Recognition of an Acinetobacter imelysin-like protein by a nanobody

The target is an imelysin-like domain-containing protein from Acinetobacter, and the sequence used may be just one of its domains. The site is a largely helical surface on which acidic side chains lie among aliphatic and aromatic ones. The binder is a nanobody of 125 residues, numbered sequentially along the chain rather than by an antibody scheme. All structures and binding changes described here are computed, and none is confirmed by measurement.

Target sequence: MNIKLFTALFLIIALSACNKEPEQHATAQTDRPTLTAQFEQSDEMISKYLDQLDDPNTTLDDKTRIVCQDYPKEYKSNYMPNLLKLNPENYTETKLLSDLDIALNYYKEKENIQCKDTK

Starting nanobody sequence: QVQLVETGGGLVQAGGSLRLSCAASGRTISDFAMAWFRQAPGTEREFVALINWVDITFYADSVKGRFVISRDNDKNMAYLQMNSLKSEDTAIYYCGATERPVTPSQIRPERFDYWGQGTQVTVSS

Co-folded model of the target and the binder:
Amino acid sequence: MNIKLFTALFLIIALSACNKEPEQHATAQTDRPTLTAQFEQSDEMISKYLDQLDDPNTTLDDKTRIVCQDYPKEYKSNYMPNLLKLNPENYTETKLLSDLDIALNYYKEKENIQCKDTK
Amino acid sequence: QVQLVETGGGLVQAGGSLRLSCAASGRTISDFAMAWFRQAPGTEREFVALINWVDITFYADSVKGRFVISRDNDKNMAYLQMNSLKSEDTAIYYCGATERPVTPSQIRPERFDYWGQGTQVTVSS
Repeated sequence: MNIKLFTALFLIIALSACNKEPEQHATAQTDRPTLTAQFEQSDEMISKYLDQLDDPNTTLDDKTRIVCQDYPKEYKSNYMPNLLKLNPENYTETKLLSDLDIALNYYKEKENIQCKDTK
Repeated sequence: QVQLVETGGGLVQAGGSLRLSCAASGRTISDFAMAWFRQAPGTEREFVALINWVDITFYADSVKGRFVISRDNDKNMAYLQMNSLKSEDTAIYYCGATERPVTPSQIRPERFDYWGQGTQVTVSS
């Protein structure tokens, strides 16, 4: 599986969903190569976090930092905003945050991680 | 433990359609990301389509616009609707399931813990 595959599908869906007729001047079109590159960079970073979380050699301290800080920060700052801009017809903030929570809870349960809840 | 069984394969003419089904038992598919992979003789198992816990989907470039993955949690089924079939789509199609989080760059066979036996799809010209 490669980023090209995801990007091509996402762009096709976004163009079909956003462009109701061919001559429309959607602002998303002018930024798509930049948004795609930013999304792919964030996807690669999150992929590395997932590899670290699945690596038995990664320390519990590092796994805890990834789950509680780095992963959600990268997801919310880069991954989710770029994906929402690329395909606003198929994604919502609520849906993408739910997907993040499921992923984080998987590792919290697997590794018995508790994040500091000081809010 | 979840068991997966694929059905719906067969012989079809190029340009035709098939719908593959993946029946799950033992556990609910709502706990999994569900995916279809395929393998032609002499090749590695290749990603086709994935649908995750919140119905976010991903597709291989070679099938975009022609294939649609879906699932029905109430029936414990995943599906692959295959339209506009080409001879290049000839392969054994496998249903896979994983509890692990996936992003587009993490959809690899090694990330999937549960597999069906496969169903043959043959597209004749």

In the starting model, the binder's CDR2 loop lies against target Y91, K95, L96, D99 and I102. Its CDR3 loop reaches the target helix running from D43 to D54, along with target A103, Y106 and Y107. Each mutant is built on the best design so far and compared with it.

The first mutant is D55Q/R111K. Binder D55 only grazes target K95, while R111 forms a salt bridge with target D54. The predicted consequence is preserved binding, and the starting design is retained. Q55 remains peripheral, and K111 pairs with target D51 as well as D54. Either positive side chain seems to suit this acidic patch.

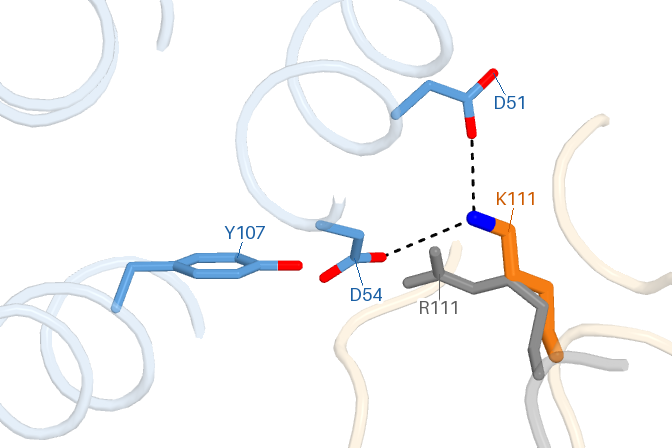
R111K beside target D51, D54 and Y107, with the old side chain in gray, the new one in orange and target residues in blue. The close-ups each come from a single predicted structure, whose polar contacts are dashed; the description keeps to bonds found in a majority of the models.

In W53S/F58L/P104R, the original W53 rests on target I102, F58 brushes target Y91 and P104 lies against target D43. Computed binding holds steady, and the substitutions are not kept. S53 almost loses touch with I102, L58 stays marginal, and R104 reaches target F39 while its backbone hydrogen-bonds to D43. Binder T103 gives up its own bond to D43, so gains and losses may cancel.

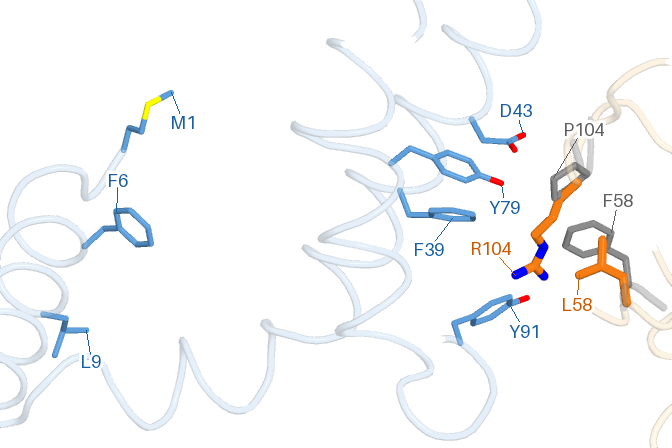
P104R and F58L with target residues including F39, D43, Y79 and Y91.

W53L/V54W alters the residue on target I102 and its neighbor V54, which contacts target D99 and makes a backbone hydrogen bond to target K95. With the pair in place, the model underperforms the starting design by a wide margin. L53 still meets I102, but W54 lies on target S98 and I102, its K95 bond is gone, and the binder sits differently. The indole may be too large for the space beside D99, although its effect cannot be separated from that of W53L.

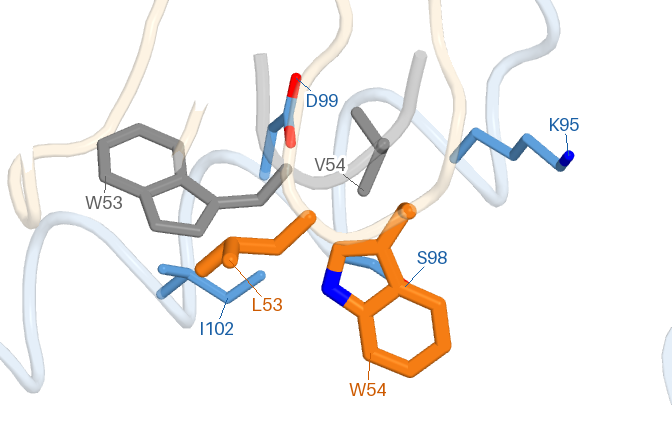
V54W and W53L beside target K95, S98, D99 and I102.

F58P/Y59R/E99D replaces binder residues that only skim target Y91, L9 and Y106, respectively. These substitutions are predicted to make the nanobody bind worse. P58 and R59 find no lasting contact, D99 of the binder remains marginal, and P104 loses target D43. The contacts explain little, though a proline at 58 could disturb the backbone following the CDR2 turn.

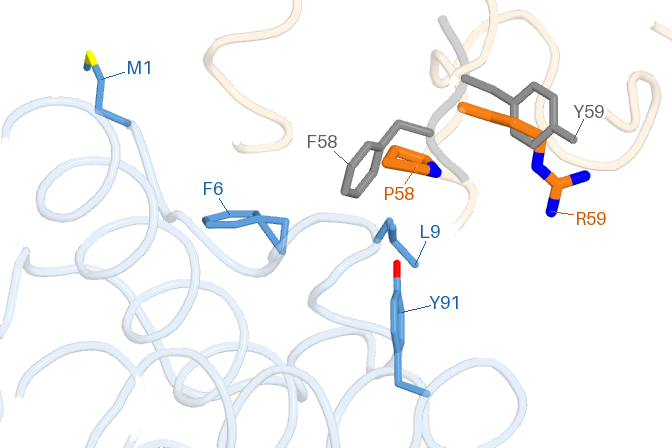
F58P and Y59R with target M1, F6, L9 and Y91.

F58Q/P101L combines another change at the lightly engaged F58 with replacement of P101, which nestles against target A103, Y106 and Y107. The expected consequence is greatly weakened binding. No reliable placement of the binder emerges, so there are no new contacts to interpret. Loss of the compact proline ring is a plausible cause, but F58Q may contribute.

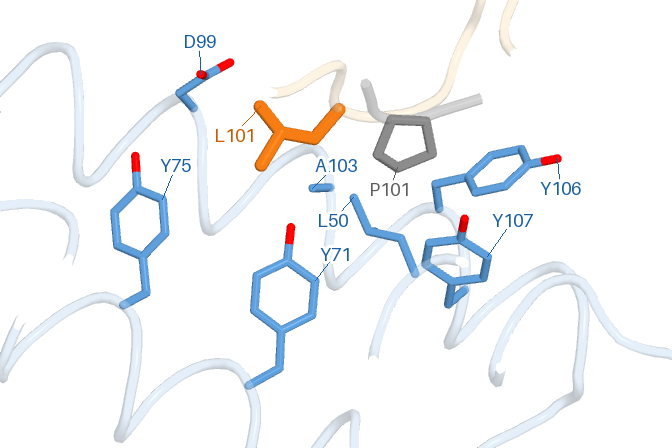
P101L among target residues including L50, A103, Y106 and Y107.

N52T replaces a binder asparagine that hydrogen-bonds to target D99. Predicted binding stays about level with that of the starting design, which is retained. T52 touches D99 without the hydrogen bond, and binder F58 gains contact with target L83. The added packing may offset the lost polar interaction.

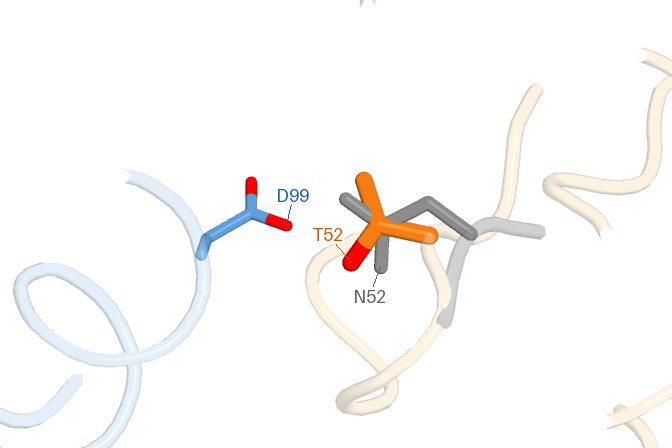
N52T beside target D99.

P101Y changes only the proline seated against target A103, Y106 and Y107. In the calculation, this mutant falls far short of the starting design. Y101 contacts target L50, D99 and A103 and hydrogen-bonds to D99, but it no longer meets the target's Y106 and Y107. Together with the leucine mutant, this suggests that a small, rigid ring fits here better than a larger side chain, even one that adds a hydrogen bond.

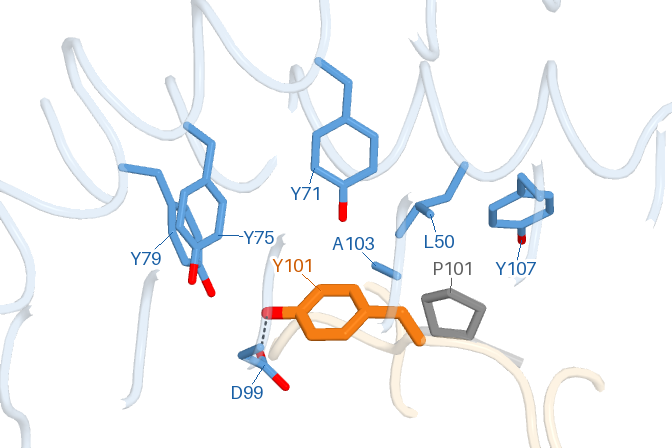
P101Y among target residues including L50, Y71, D99, A103 and Y107.

I107N changes a CDR3 residue that has no persistent contact with the target. It is predicted to make the nanobody bind better, and the mutant becomes the best design so far. N107 makes no persistent contact either, but the binder settles into a different position. An indirect effect on the loop is possible, since no direct interaction accounts for the gain.

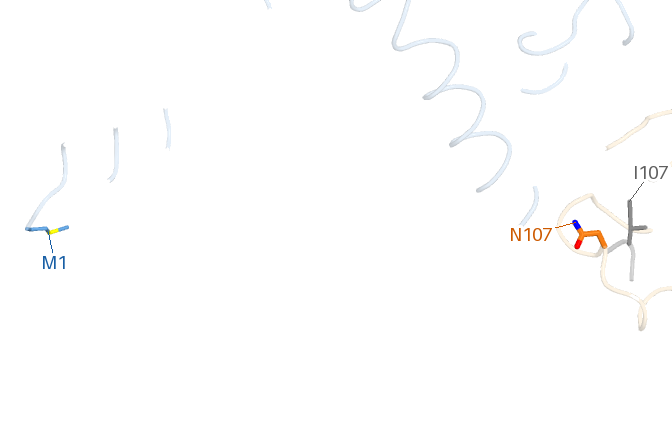
I107N with target M1.

On this new background comes I56K/T103M/R111Y. Binder I56 lies against target Y91, L96 and D99, T103 bonds to target D43 and touches I46, and R111 pairs with target D51 and D54. The predicted consequence is much weaker binding. The complex cannot be modelled with confidence. A hydrophobic side chain, a hydroxyl and a positive charge are replaced together, and the loss cannot be assigned to any one of them.

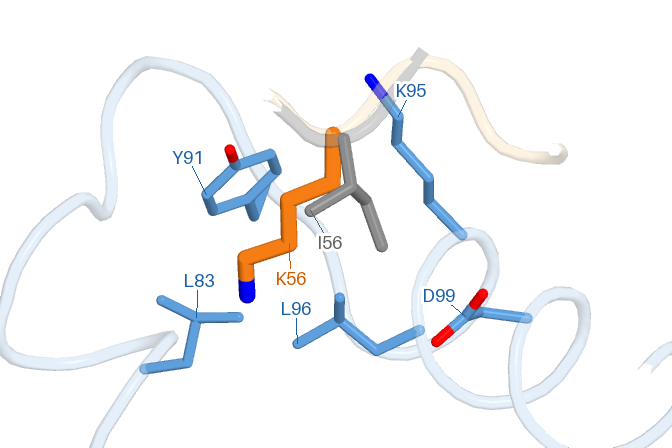
I56K, laid onto the earlier design's pose, with target L83, Y91, K95, L96 and D99.

N52T is now made in the presence of I107N, where N52 still hydrogen-bonds to target D99. Computed binding deteriorates sharply against the best design so far. T52 has no stable contact, binder W53 loses target I102, and I56 loses target L96 while gaining a backbone bond to Y91. A substitution that was neutral earlier seems here to loosen CDR2, so its effect appears to depend on the surrounding sequence.

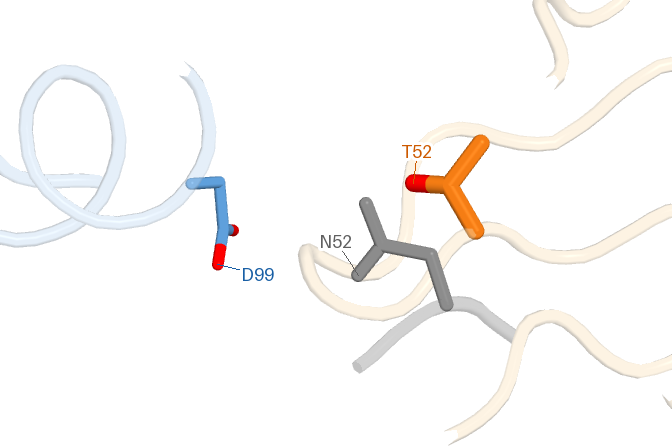
N52T and target D99.

In F58I/S105D/Q106E, the outgoing F58 now contacts target F39, and S105 hydrogen-bonds to target D43. Q106 bonds to target S47 and D51 and lies against L50. With these substitutions, the binder is expected to do far worse than the best design so far. I58 disengages, D105 sits close to target D43, E106 sits close to target D51, and the binder is displaced. Repulsion between carboxylates is a likely contributor, perhaps compounded by loss of the phenyl ring.

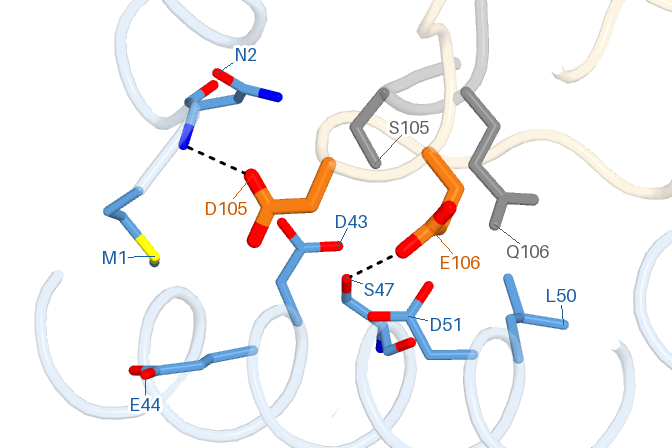
Q106E and S105D with target residues including D43, E44, S47, L50 and D51.

W53M/V54D/Q106Y replaces the tryptophan on target I102, the valine against target K95 and D99, and the glutamine spanning target S47, L50 and D51. The set is predicted to make the nanobody bind much worse. M53 keeps I102, and the new tyrosine covers S47, L50 and D51 while bonding to target D51 and D54. The aspartate at binder position 54 bonds to target S98 and the backbone of D99, but it also approaches the D99 carboxylate. That meeting of like charges is the most evident suspect, though it is not tested alone.

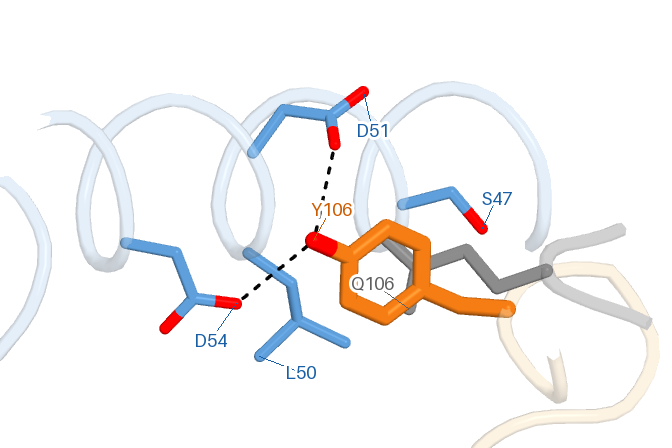
Q106Y beside target S47, L50, D51 and D54.

D31L/N52T/Q106Y changes a CDR1 residue with no lasting target contact, the asparagine bonded to target D99, and again the glutamine at target S47, L50 and D51. The modelled consequence is strengthened binding, and all three substitutions join I107N in the best design so far. L31 stays out of contact, while T52 now both touches and hydrogen-bonds to D99. Binder Y106 lays its ring along S47, L50 and D51 and bonds to target D54. Elsewhere, binder T57, F58 and R111 gain contacts with target Y91, L83 and Y107, respectively. No single substitution can take the credit, but the result suggests that the tyrosine alone does not explain the preceding loss.

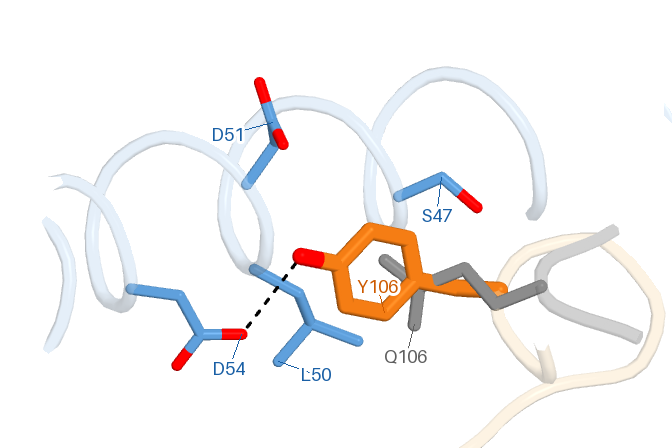
Q106Y with target S47, L50, D51 and D54.

I56K, made singly, replaces the isoleucine against target Y91, K95 and L96. Predicted binding drops far below that of the best design so far. K56 touches target L83, Y91 and L96 and forms a salt bridge with D99, but binder T57, F58 and P104 lose their contacts with target Y91, L83 and F39. The salt bridge apparently cannot repay the cost of putting a charge in a largely nonpolar patch, a reading that also fits the earlier mutant containing I56K.

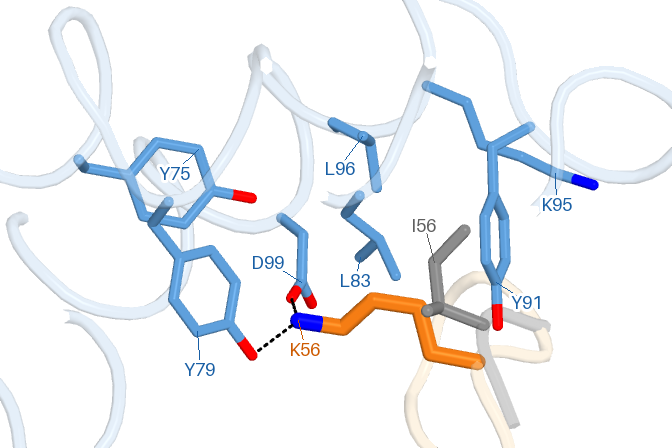
I56K among target residues including L83, Y91, K95, L96 and D99.

S105R replaces a serine that hydrogen-bonds to target D43 through both side chain and backbone. With arginine in place, the model underperforms the best design so far. R105 keeps the backbone bond and lies against target D43 and E44 without forming a salt bridge, while binder T57 and F58 lose target Y91 and F39. As the aspartate mutant also hints, this position seems to favor a short, neutral hydroxyl over either charge.

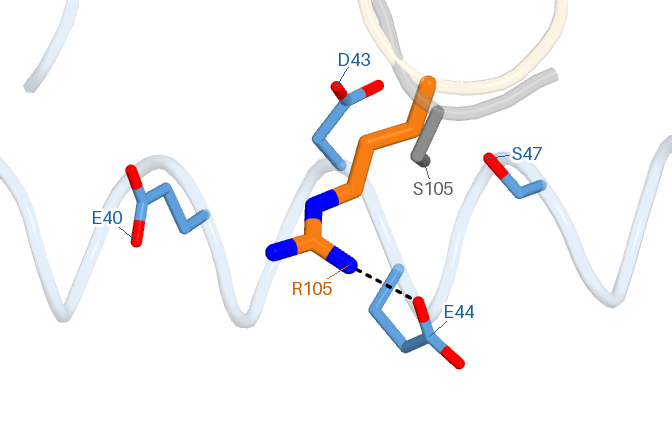
S105R beside target E40, D43, E44 and S47.

V54T/D55G changes the valine against target K95 and D99 and an aspartate that only brushes target Y91 and K95. The pair is predicted to make the nanobody bind better, and both substitutions are kept. T54 preserves the valine's packing and adds hydrogen bonds to D99 and the backbone of K95, while binder W53 gains contact with D99. Threonine offers a hydroxyl within the outline of valine, without the bulk of tryptophan or the charge of aspartate. G55 makes no steady contact, but it may ease the turn and it removes a negative charge, so the gain belongs to the pair.

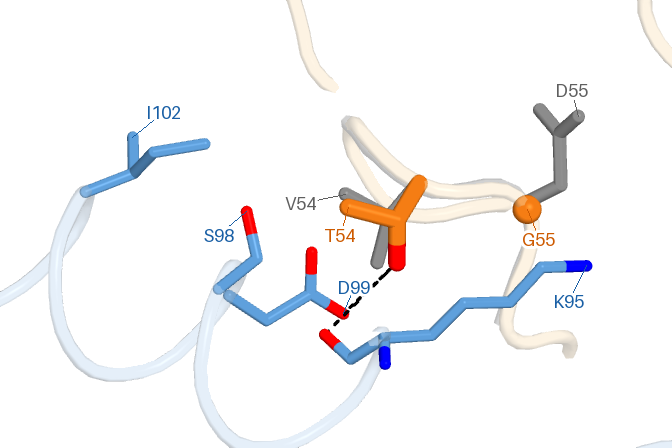
V54T and D55G beside target K95, S98, D99 and I102.

This last mutant is the best design overall and carries D31L/N52T/V54T/D55G/Q106Y/I107N. It is predicted to bind far better than the starting nanobody, and its interface is modelled with confidence.

Final nanobody sequence: QVQLVETGGGLVQAGGSLRLSCAASGRTISLFAMAWFRQAPGTEREFVALITWTGITFYADSVKGRFVISRDNDKNMAYLQMNSLKSEDTAIYYCGATERPVTPSYNRPERFDYWGQGTQVTVSS

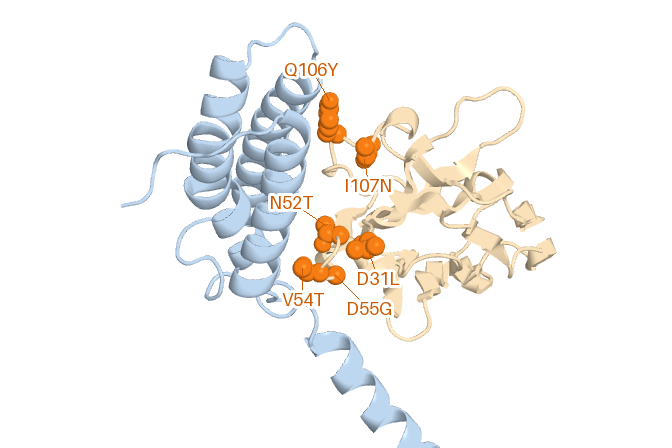
The final complex, with the target in pale blue, the binder in pale orange and side chains that differ from the start as orange spheres.

The predictions favor a binder that meets this target's carboxylates with neutral hydrogen-bond donors. In CDR2, threonines at 52 and 54 engage target D99, although the value of T52 depends on its background. In CDR3, T103 and S105 bond to target D43 and S47, and a tyrosine at 106 lies over target L50 and bonds to D51 and D54. Positive charge is accommodated at the end of that acidic stretch, where binder R108 and R111 pair with target D51 and D54.

Between these polar contacts, the models favor closely fitting nonpolar side chains, above all binder I56 against target Y91 and L96, and binder P101 against target L50, A103, Y106 and Y107. Binder W53 on target I102 and F58 on target F39 and L83 add packing, but appear less strictly required. The predictions argue against acidic residues at binder positions 54, 105 and 106, bulky ones at 54 and 101, lysine at 56 and arginine at 105. A new hydrogen bond or salt bridge is not enough when the fit around it is lost.